Interviewer: The target is a VOC family protein from Actinomycetes, possibly just one domain of it.

Target sequence: MMTVSVRYIVDDARVAAAFYRDHLGFRVRMEAGAGFAMLDRDDLRLLLNAPGAGGAGQGDGRRPPEPGGWNRIQLEVDDVAAARARLAEAGVELRSPVLHGNAGSQVLVADPSGNLVELFERATT

Starting binder: GVYVELAAKLGLDFDPEMAFLVLEKPLKAVPPEEFREQFRKFKEAVKNDDEKRLEELAKEFGYNKKQLAAMYFLLKNYPDTKLFVAN

Computed backbone of the complex, before any changes:
Amino acid sequence: MMTVSVRYIVDDARVAAAFYRDHLGFRVRMEAGAGFAMLDRDDLRLLLNAPGAGGAGQGDGRRPPEPGGWNRIQLEVDDVAAARARLAEAGVELRSPVLHGNAGSQVLVADPSGNLVELFERATT
Amino acid sequence: GVYVELAAKLGLDFDPEMAFLVLEKPLKAVPPEEFREQFRKFKEAVKNDDEKRLEELAKEFGYNKKQLAAMYFLLKNYPDTKLFVAN
């Protein structure tokens, strides 16, 4: 069975790896300087790729890939309000208040390159 | 050298993740401290461009040609690579 991975374009893979390790509970598996890092958390493999690093860093051949946009990984947490408060105290850029819906509550935060991460707390049954 | 060309033929030069994934098997095949010593020896041999030593190490540690090519490519092109052995 093949593992599904998500690739985030980041400004510096070493800086980004530390962010995901220190704030979002990822484990670093491999770092290749500022160019690339591979992390995992539960069943998610996160690939952190600088523009220009390797073939994946070349983009579509017209211009280099860039971080950002609205697509994001969703990480389930036990208490999204507590997570938001902890990340705010740590200086992490918050991109939303806690938003409440029927399925649960969410918060958006940004990594150092401006990529979004969604934290999600499932509603209790 | 020869191992850079082999890595390219095997598609290992596309991204460092490809070389790392090839090396995941030997990384898991031995205790973490033993792998760290193997990695250190390979790093020194690549730094010295010592192909004879690389082949001796591969034979000693049971690395096949693909794994040796992956190790060489990774250490030659990304000498600051850190591999975090799972515990």
């Amino acid at each position: 069975m093949m593992t599904v991975s998500v690739r985030y374009i980041v400004d510096d893979a070493r800086v980004a790896a530390a962010f995901y390790r220190d704030h979002l509970g990822f484990r670093v598996r491999m770092e290749a300087g500022a160019g690339f890092a591979m992390l995992d958390r539960d069943d998610l493999r996160l690939l952190l790729n600088a523009p220009g690093a390797g073939g994946a860093g070349q983009g579509d051949g017209r211009r280099p890939p860039e971080p950002g946009g609205w697509n994001r990984i969703q990480l389930e947490v036990d208490d999204v309000a507590a997570a938001r408060a902890r990340l705010a105290e740590a200086g992490v850029e918050l991109r939303s208040p806690v938003l409440h819906g029927n399925a649960g509550s969410q918060v958006l935060v940004a990594d150092p390159s401006g990529n979004l991460v969604e934290l999600f707390e499932r509603a209790t049954t | 050298g020869v191992y850079v060309e082999l890595a390219a033929k095997l598609g290992l030069d596309f991204d460092p993740e490809m070389a790392f994934l090839v090396l995941e098997k030997p990384l898991k095949a031995v205790p973490p401290e033993e792998f760290r010593e193997q990695f250190r020896k390979f790093k020194e041999a690549v730094k010295n461009d010592d192909e004879k030593r690389l082949e001796e190490l591969a034979k000693e540690f049971g690395y096949n040609k693909k794994q040796l090519a992956a190790m060489y490519f990774l250490l030659k092109n990304y000498p600051d690579t850190k591999l975090f052995v799972a515990n």

Designer: Every structure and every effect on binding here is a computed prediction, not a measurement.

Interviewer: Round one pairs Asp15Val with Glu17Gln. The binder's Asp15 hydrogen-bonds to the backbone of target Gly55 and Ala56, while Glu17 forms a salt bridge with target Arg7 and lies against Phe36. Do the mutations reduce predicted binding?

Designer: Yes, they reduce it, so the starting design remains the baseline. The binder can't be placed reliably. Valine's side chain cannot hydrogen-bond and glutamine has no charge to pair with arginine, so either could be responsible.

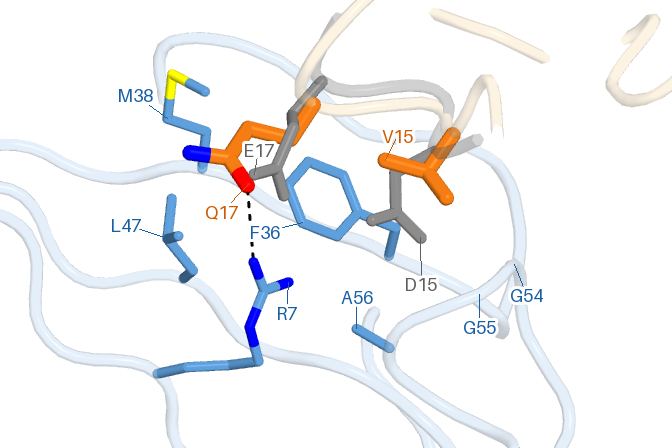
Asp15Val and Glu17Gln near target Arg7, Phe36, Gly55 and Ala56, with old side chains gray, new ones orange and target residues blue. Dashes in these pictures mark polar contacts in a single prediction; the text follows the consensus of the predictions, so the two can differ.

Interviewer: Next come Tyr78Trp and Ala86Glu, both in binder loops. Tyr78 rests on target Ala32, and Ala86 grazes target Arg27. Is this variant predicted to bind less or more avidly than the baseline?

Designer: More avidly, and both carry forward. Trp78 still covers Ala32, Glu86 brushes target Arg27 and Arg29, and binder Leu21 slips off target Met38. A broader ring or an acid near the arginines might help, but their effects can't be separated.

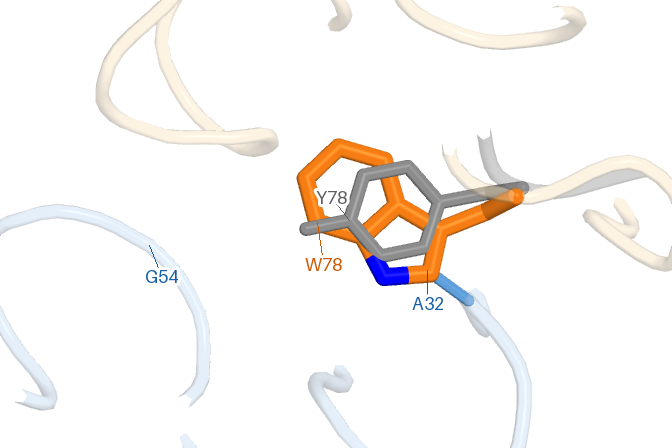
Tyr78Trp with target Ala32 and Gly54.

Interviewer: In the binder's strand, Lys82 makes a backbone hydrogen bond with target Glu31, and Leu83 touches target Met30. How is predicted binding affected by Lys82Tyr with Leu83Asp?

Designer: Negatively, so the baseline stands. No dependable arrangement emerges. Putting a charge against a greasy methionine is a plausible cause, though the tyrosine may contribute.

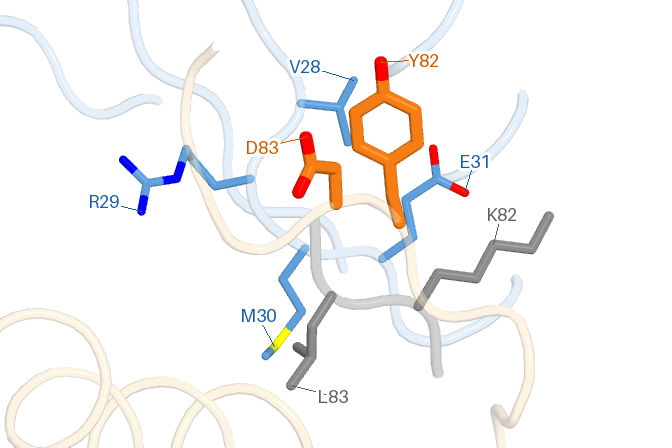
Lys82Tyr and Leu83Asp beside target Met30 and Glu31.

Interviewer: The binder's loop residue Asp80 has a salt bridge with target Arg14. Any predicted benefit from Asp80Gln?

Designer: None. It's a liability and is dropped. The binder's position becomes uncertain. Losing the charge may matter, or the loop may prefer aspartate's shorter side chain.

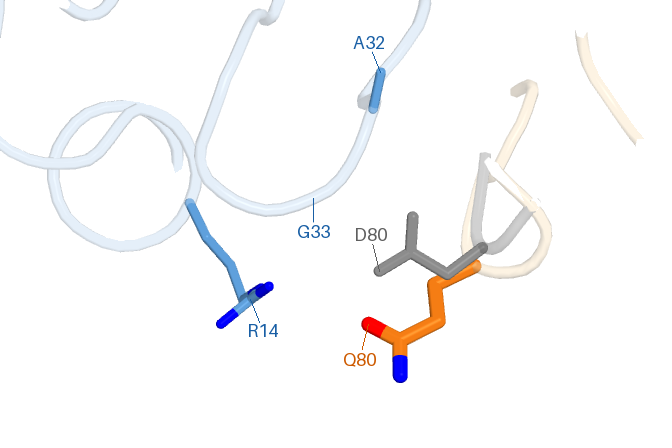
Asp80Gln near target Arg14, Ala32 and Gly33.

Interviewer: Phe20, in the binder's second helix, lies across target Arg29, Met30 and Met38. In your view, does Phe20Val make the modelled binder stick better?

Designer: No, it makes predicted binding worse, and phenylalanine stays. There's no trustworthy complex to inspect, but valine is probably too small to span the methionines and the arginine's hydrocarbon stem.

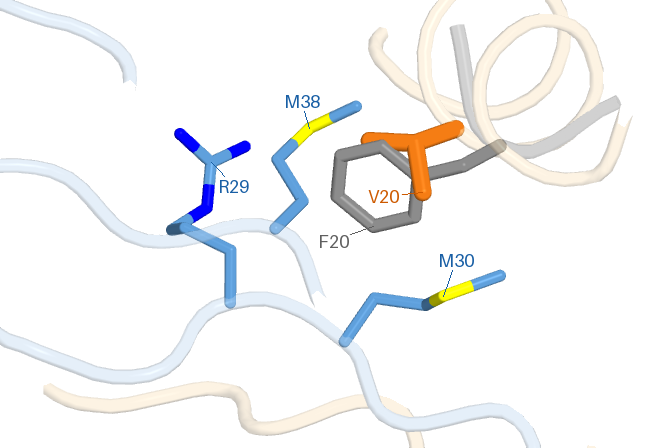
Phe20Val facing target Arg29, Met30 and Met38.

Interviewer: Binder Glu24 just reaches target Arg45, and Leu74, in the fifth helix, contacts target Met30. Quick check on Glu24Lys with Leu74Met: predicted gain, loss or wash?

Designer: A large loss, and neither is kept. The model finds no convincing placement. Lysine brings positive charge toward an arginine-rich surface, which could repel it, but the flexible methionine might also fit less well.

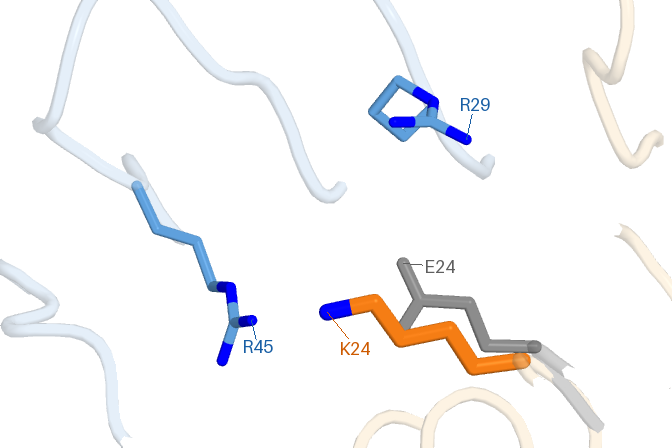
Glu24Lys near target Arg29 and Arg45.

Interviewer: Phe84, on the binder's strand, lies against target Val28, Arg29 and Glu31, and bonds backbone to backbone with Arg29. Does Phe84Lys reduce predicted binding?

Designer: Yes, it does, so the baseline is unchanged. The backbone hydrogen bond survives, but the side-chain packing disappears. That suggests strand pairing needs support from a broad side chain lying over the target's strand.

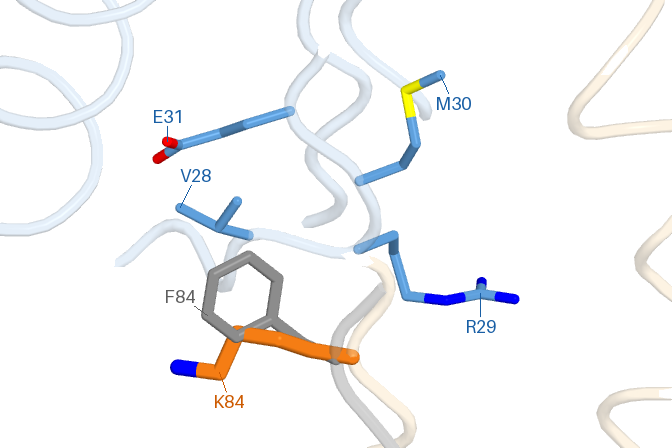
Phe84Lys along target Val28, Arg29, Met30 and Glu31.

Interviewer: Now Phe84Tyr changes that same ring, alongside Leu27Met at a binder helix position with no lasting target contact. Is the expected binding less or more avid?

Designer: More avid, and both join the baseline. Tyr84 keeps the packing and backbone bond and adds a hydrogen bond to target Glu31. Binder Asp15 now nestles against target Gly55, and binder Pro16 against target Met30. The new hydroxyl is an appealing explanation, although Met27, still without a steady contact, could act indirectly. Binder Asp80 loses its bridge to target Arg14, so that pairing seems dispensable.

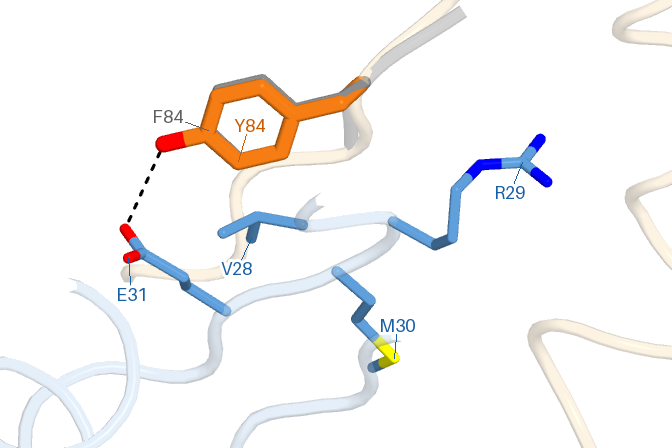
Phe84Tyr beside target Val28, Arg29, Met30 and Glu31.

Interviewer: Binder Glu17 pairs with target Arg7 and touches Phe36 and Leu47, while binder Phe20 covers target Arg29, Met30 and Met38. What do Glu17Asn and Phe20Leu do to predicted binding?

Designer: They hurt it badly and are discarded. Leu20 keeps the ring's partners, but Asn17 contacts target Met38 and Leu47 without a salt bridge. Binder Asp15 loses its hydrogen bonds to target Gly55 and Ala56, which bond to the backbone of binder Asp13 and Phe14 instead. The missing charge and shifted loop may explain it, though leucine could share the blame.

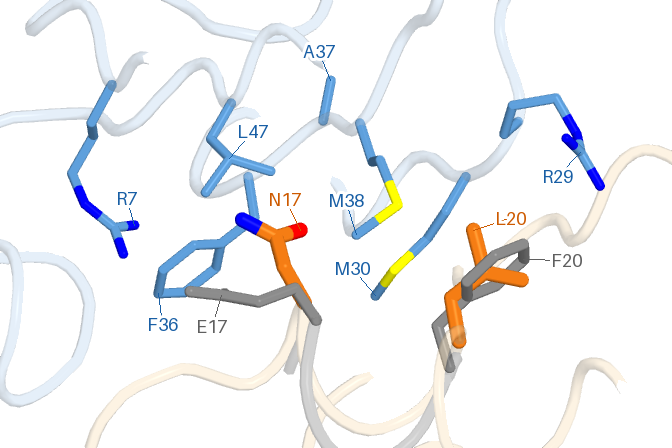
Glu17Asn and Phe20Leu among target Arg7, Arg29, Met30, Phe36, Met38 and Leu47.

Interviewer: Binder Asp80 now only skims target Glu31 and Gly33, while Tyr84 packs along the target's strand and hydrogen-bonds to Arg29 and Glu31. Any predicted benefit from Asp80Glu with Tyr84Lys?

Designer: None. The pair is a serious liability, and the baseline holds. The docking becomes unreliable. Lysine alone already fared poorly at 84, so I suspect the lost ring, without being able to clear Glu80.

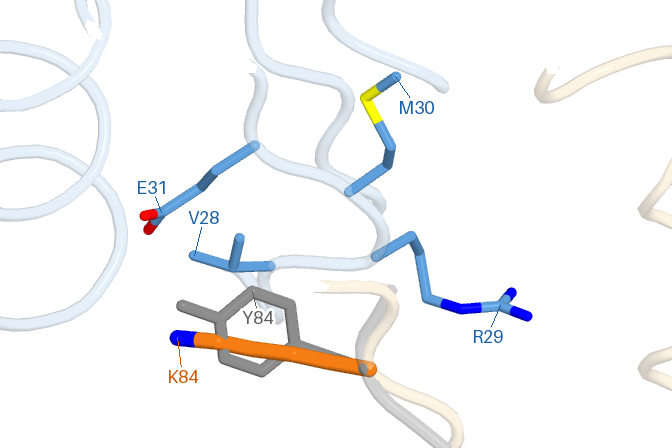
Tyr84Lys near target Val28, Arg29, Met30 and Glu31.

Interviewer: Leu21, in the binder's second helix, makes only glancing contact with target Arg45. Would you expect Leu21Lys to make the binder stick better?

Designer: No, predicted binding gets worse, so it's set aside. Lys21 finds no steady partner. Binder Asp15 shifts from target Gly55 toward Gly54 and loses its bond to Ala56, and binder Pro16 leaves target Met30. A positive charge near Arg45 may nudge the helix out of place.

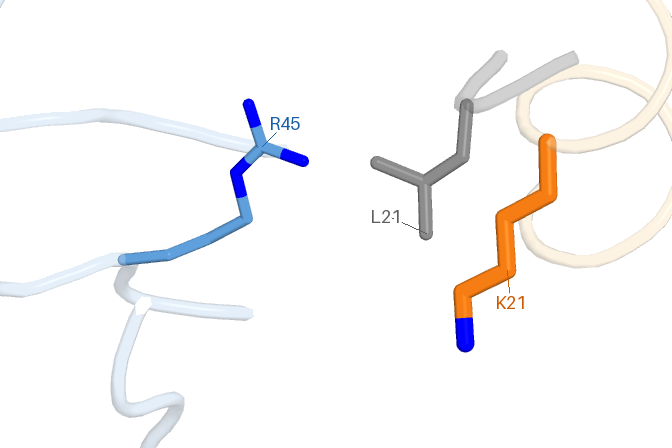
Leu21Lys with target Arg45.

Interviewer: Binder Thr81 sits in a loop, against target Met30. Is Thr81Ser a predicted gain, loss or wash?

Designer: A loss, and threonine stays. Ser81 leaves Met30 and only grazes target Glu31 and Ala32. Binder Pro16 also loses Met30, and Asp15 loosens its hold on target Gly55 and Ala56. The bridge from binder Asp80 to target Arg14 returns without rescuing it. Threonine's methyl group likely helps enclose the methionine.

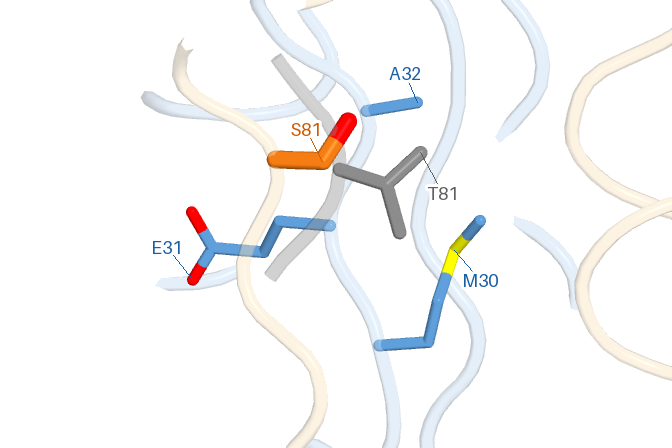
Thr81Ser beside target Met30, Glu31 and Ala32.

Interviewer: Back to binder Tyr84, lying over target Val28, Arg29 and Glu31. Does Tyr84Leu reduce predicted binding?

Designer: Yes, sharply, so tyrosine remains. Leu84 keeps only the backbone bond to Arg29, and a new contact between binder Val85 and target Val28 doesn't compensate. Since leucine and lysine both lose the packing, the site appears to want a flat aromatic ring rather than just hydrocarbon.

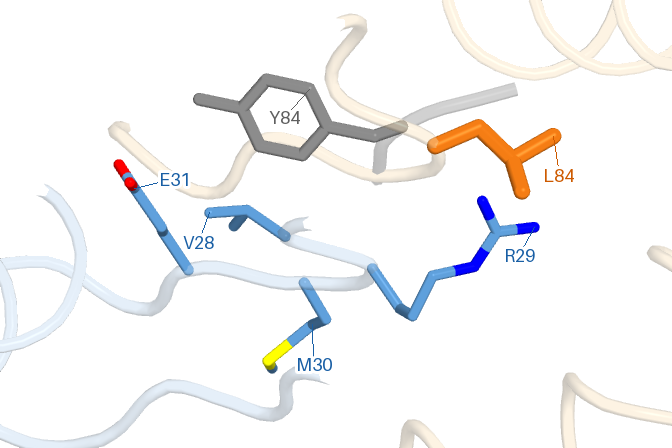
Tyr84Leu along target Val28, Arg29, Met30 and Glu31.

Interviewer: Take Glu17Asp with Leu74Tyr. The binder's glutamate bridges to target Arg7, and its leucine touches target Met30. Does the variant bind less or more avidly in the prediction?

Designer: Far less avidly, and neither carries forward. The complex is too uncertain to read contacts from. Aspartate keeps the charge but may fall short of Arg7, while tyrosine may crowd Met30.

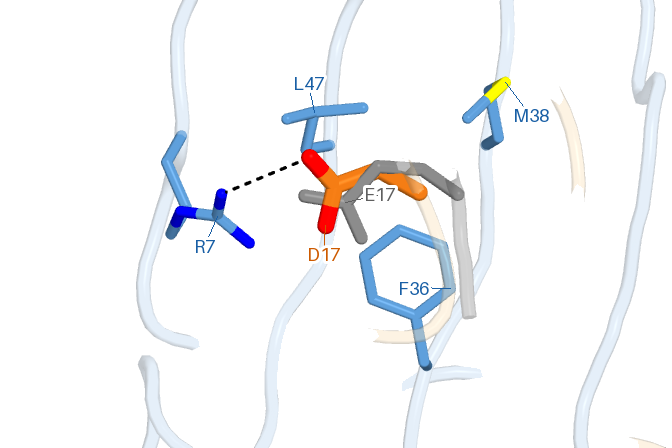
Glu17Asp near target Arg7, Phe36, Met38 and Leu47.

Interviewer: Binder Leu21 is still only brushing target Arg45. How is predicted binding affected by Leu21Tyr?

Designer: Positively, and this becomes the baseline. Tyr21 settles against target Met38, a contact leucine had lost earlier. The longer aromatic side chain probably closes that gap without the charge that lysine brought.

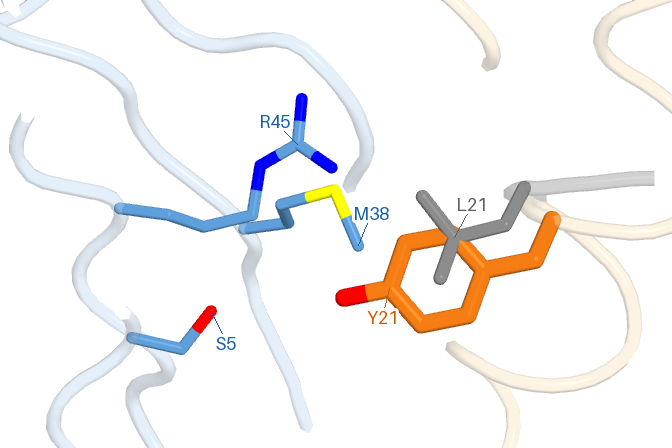
Leu21Tyr with target Ser5, Met38 and Arg45.

Interviewer: Binder Lys82 bonds through its backbone to target Glu31, and Val85, just past the strand, has no persistent contact. Any predicted benefit from Lys82Ile with Val85Pro?

Designer: Yes, a predicted benefit, and both are kept. Ile82 retains the backbone bond and Pro85 gains no partner, but binder Asn87 now hydrogen-bonds with target Arg27 and the backbone of Val28. Isoleucine favors strands and proline restricts the backbone, so either or both may steady the tail.

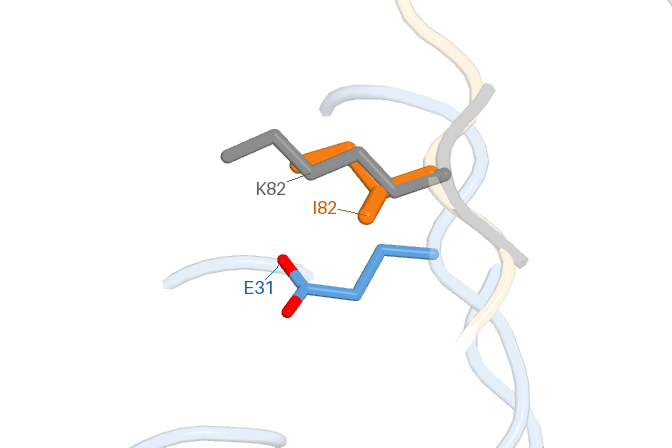
Lys82Ile beside target Glu31.

Interviewer: Binder Glu17 still pairs with target Arg7, and Phe20 spans target Arg29, Met30 and Met38. Do Glu17Lys and Phe20Ile together improve the modelled binding?

Designer: No, they make it much worse, and the baseline stays. Lys17 puts a positive charge beside Arg7, and Ile20 keeps the methionines but loses Arg29. Binder Asp15 abandons target Gly55 and Ala56 to pair with Arg7, and binder Phe14 takes its place. Repulsion and reduced packing could both contribute.

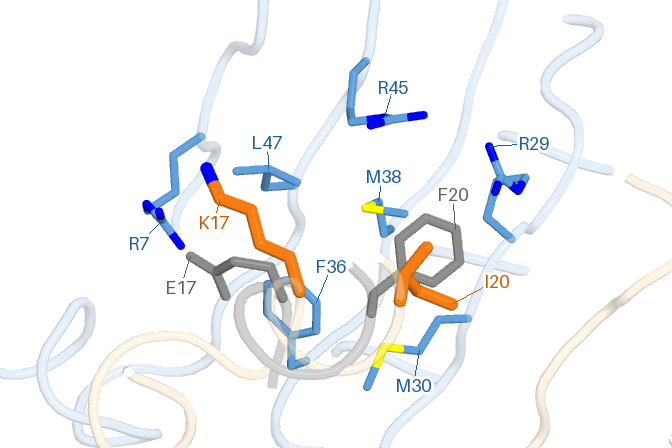
Glu17Lys and Phe20Ile among target Arg7, Arg29, Met30, Phe36 and Met38.

Interviewer: Binder Pro26, in the second helix, has no regular target contact, and Ile82 has its backbone bond to target Glu31. Pro26Lys with Ile82Thr: predicted gain, loss or wash?

Designer: A loss, so both are dropped. Thr82 keeps the bond and Lys26 stays clear of the target, so the contacts don't explain this result.

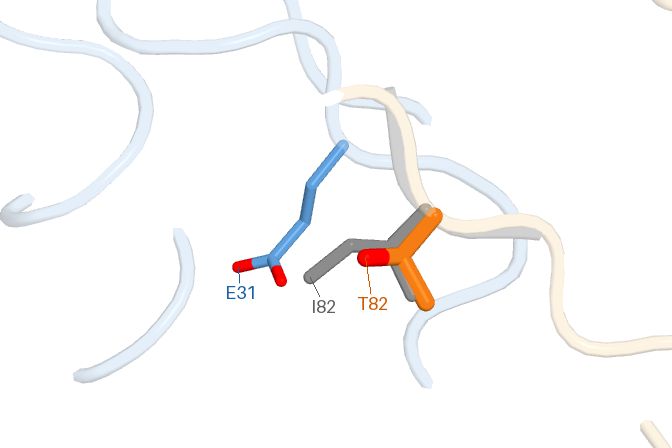
Ile82Thr beside target Glu31.

Interviewer: Which design comes out best overall?

Designer: The one carrying Leu21Tyr, Leu27Met, Tyr78Trp, Lys82Ile, Phe84Tyr, Val85Pro and Ala86Glu. It is predicted to bind far better than the start, with a confidently modelled interface.

Final binder: GVYVELAAKLGLDFDPEMAFYVLEKPMKAVPPEEFREQFRKFKEAVKNDDEKRLEELAKEFGYNKKQLAAMYFLLKNWPDTILYPEN

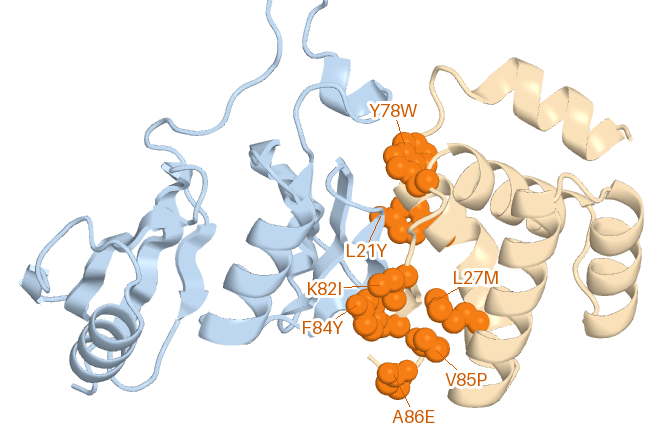
The whole final complex, with the target pale blue, the binder pale orange and side chains that differ from the start as orange spheres.

Interviewer: So what does this target want from a binder?

Designer: The predictions favor a strand that pairs with target Arg29 and Glu31 through binder positions 84 and 82, with an aromatic ring at 84. The best design uses tyrosine there, which also hydrogen-bonds to Glu31, and its Asn87 extends the bonding to target Arg27 and Val28.

They also favor nonpolar cover for the target's methionines. Binder Pro16, Phe20, Leu74, Thr81 and Leu83 surround Met30, Phe20 and Tyr21 cover Met38, and Trp78 rests on nearby target Ala32. Acidic groups complete the interface: binder Glu17 faces target Arg7, Glu24 faces target Arg29, and Asp15 holds the backbone of target Gly55 and Ala56.

The predictions argue against replacing the ring at 84 with lysine or leucine, shrinking Phe20 or Thr81, swapping Asp80 for glutamine, and putting lysine at 21. Changes at 17 and lysine at 24 also look unfavorable, though those appear only alongside other mutations.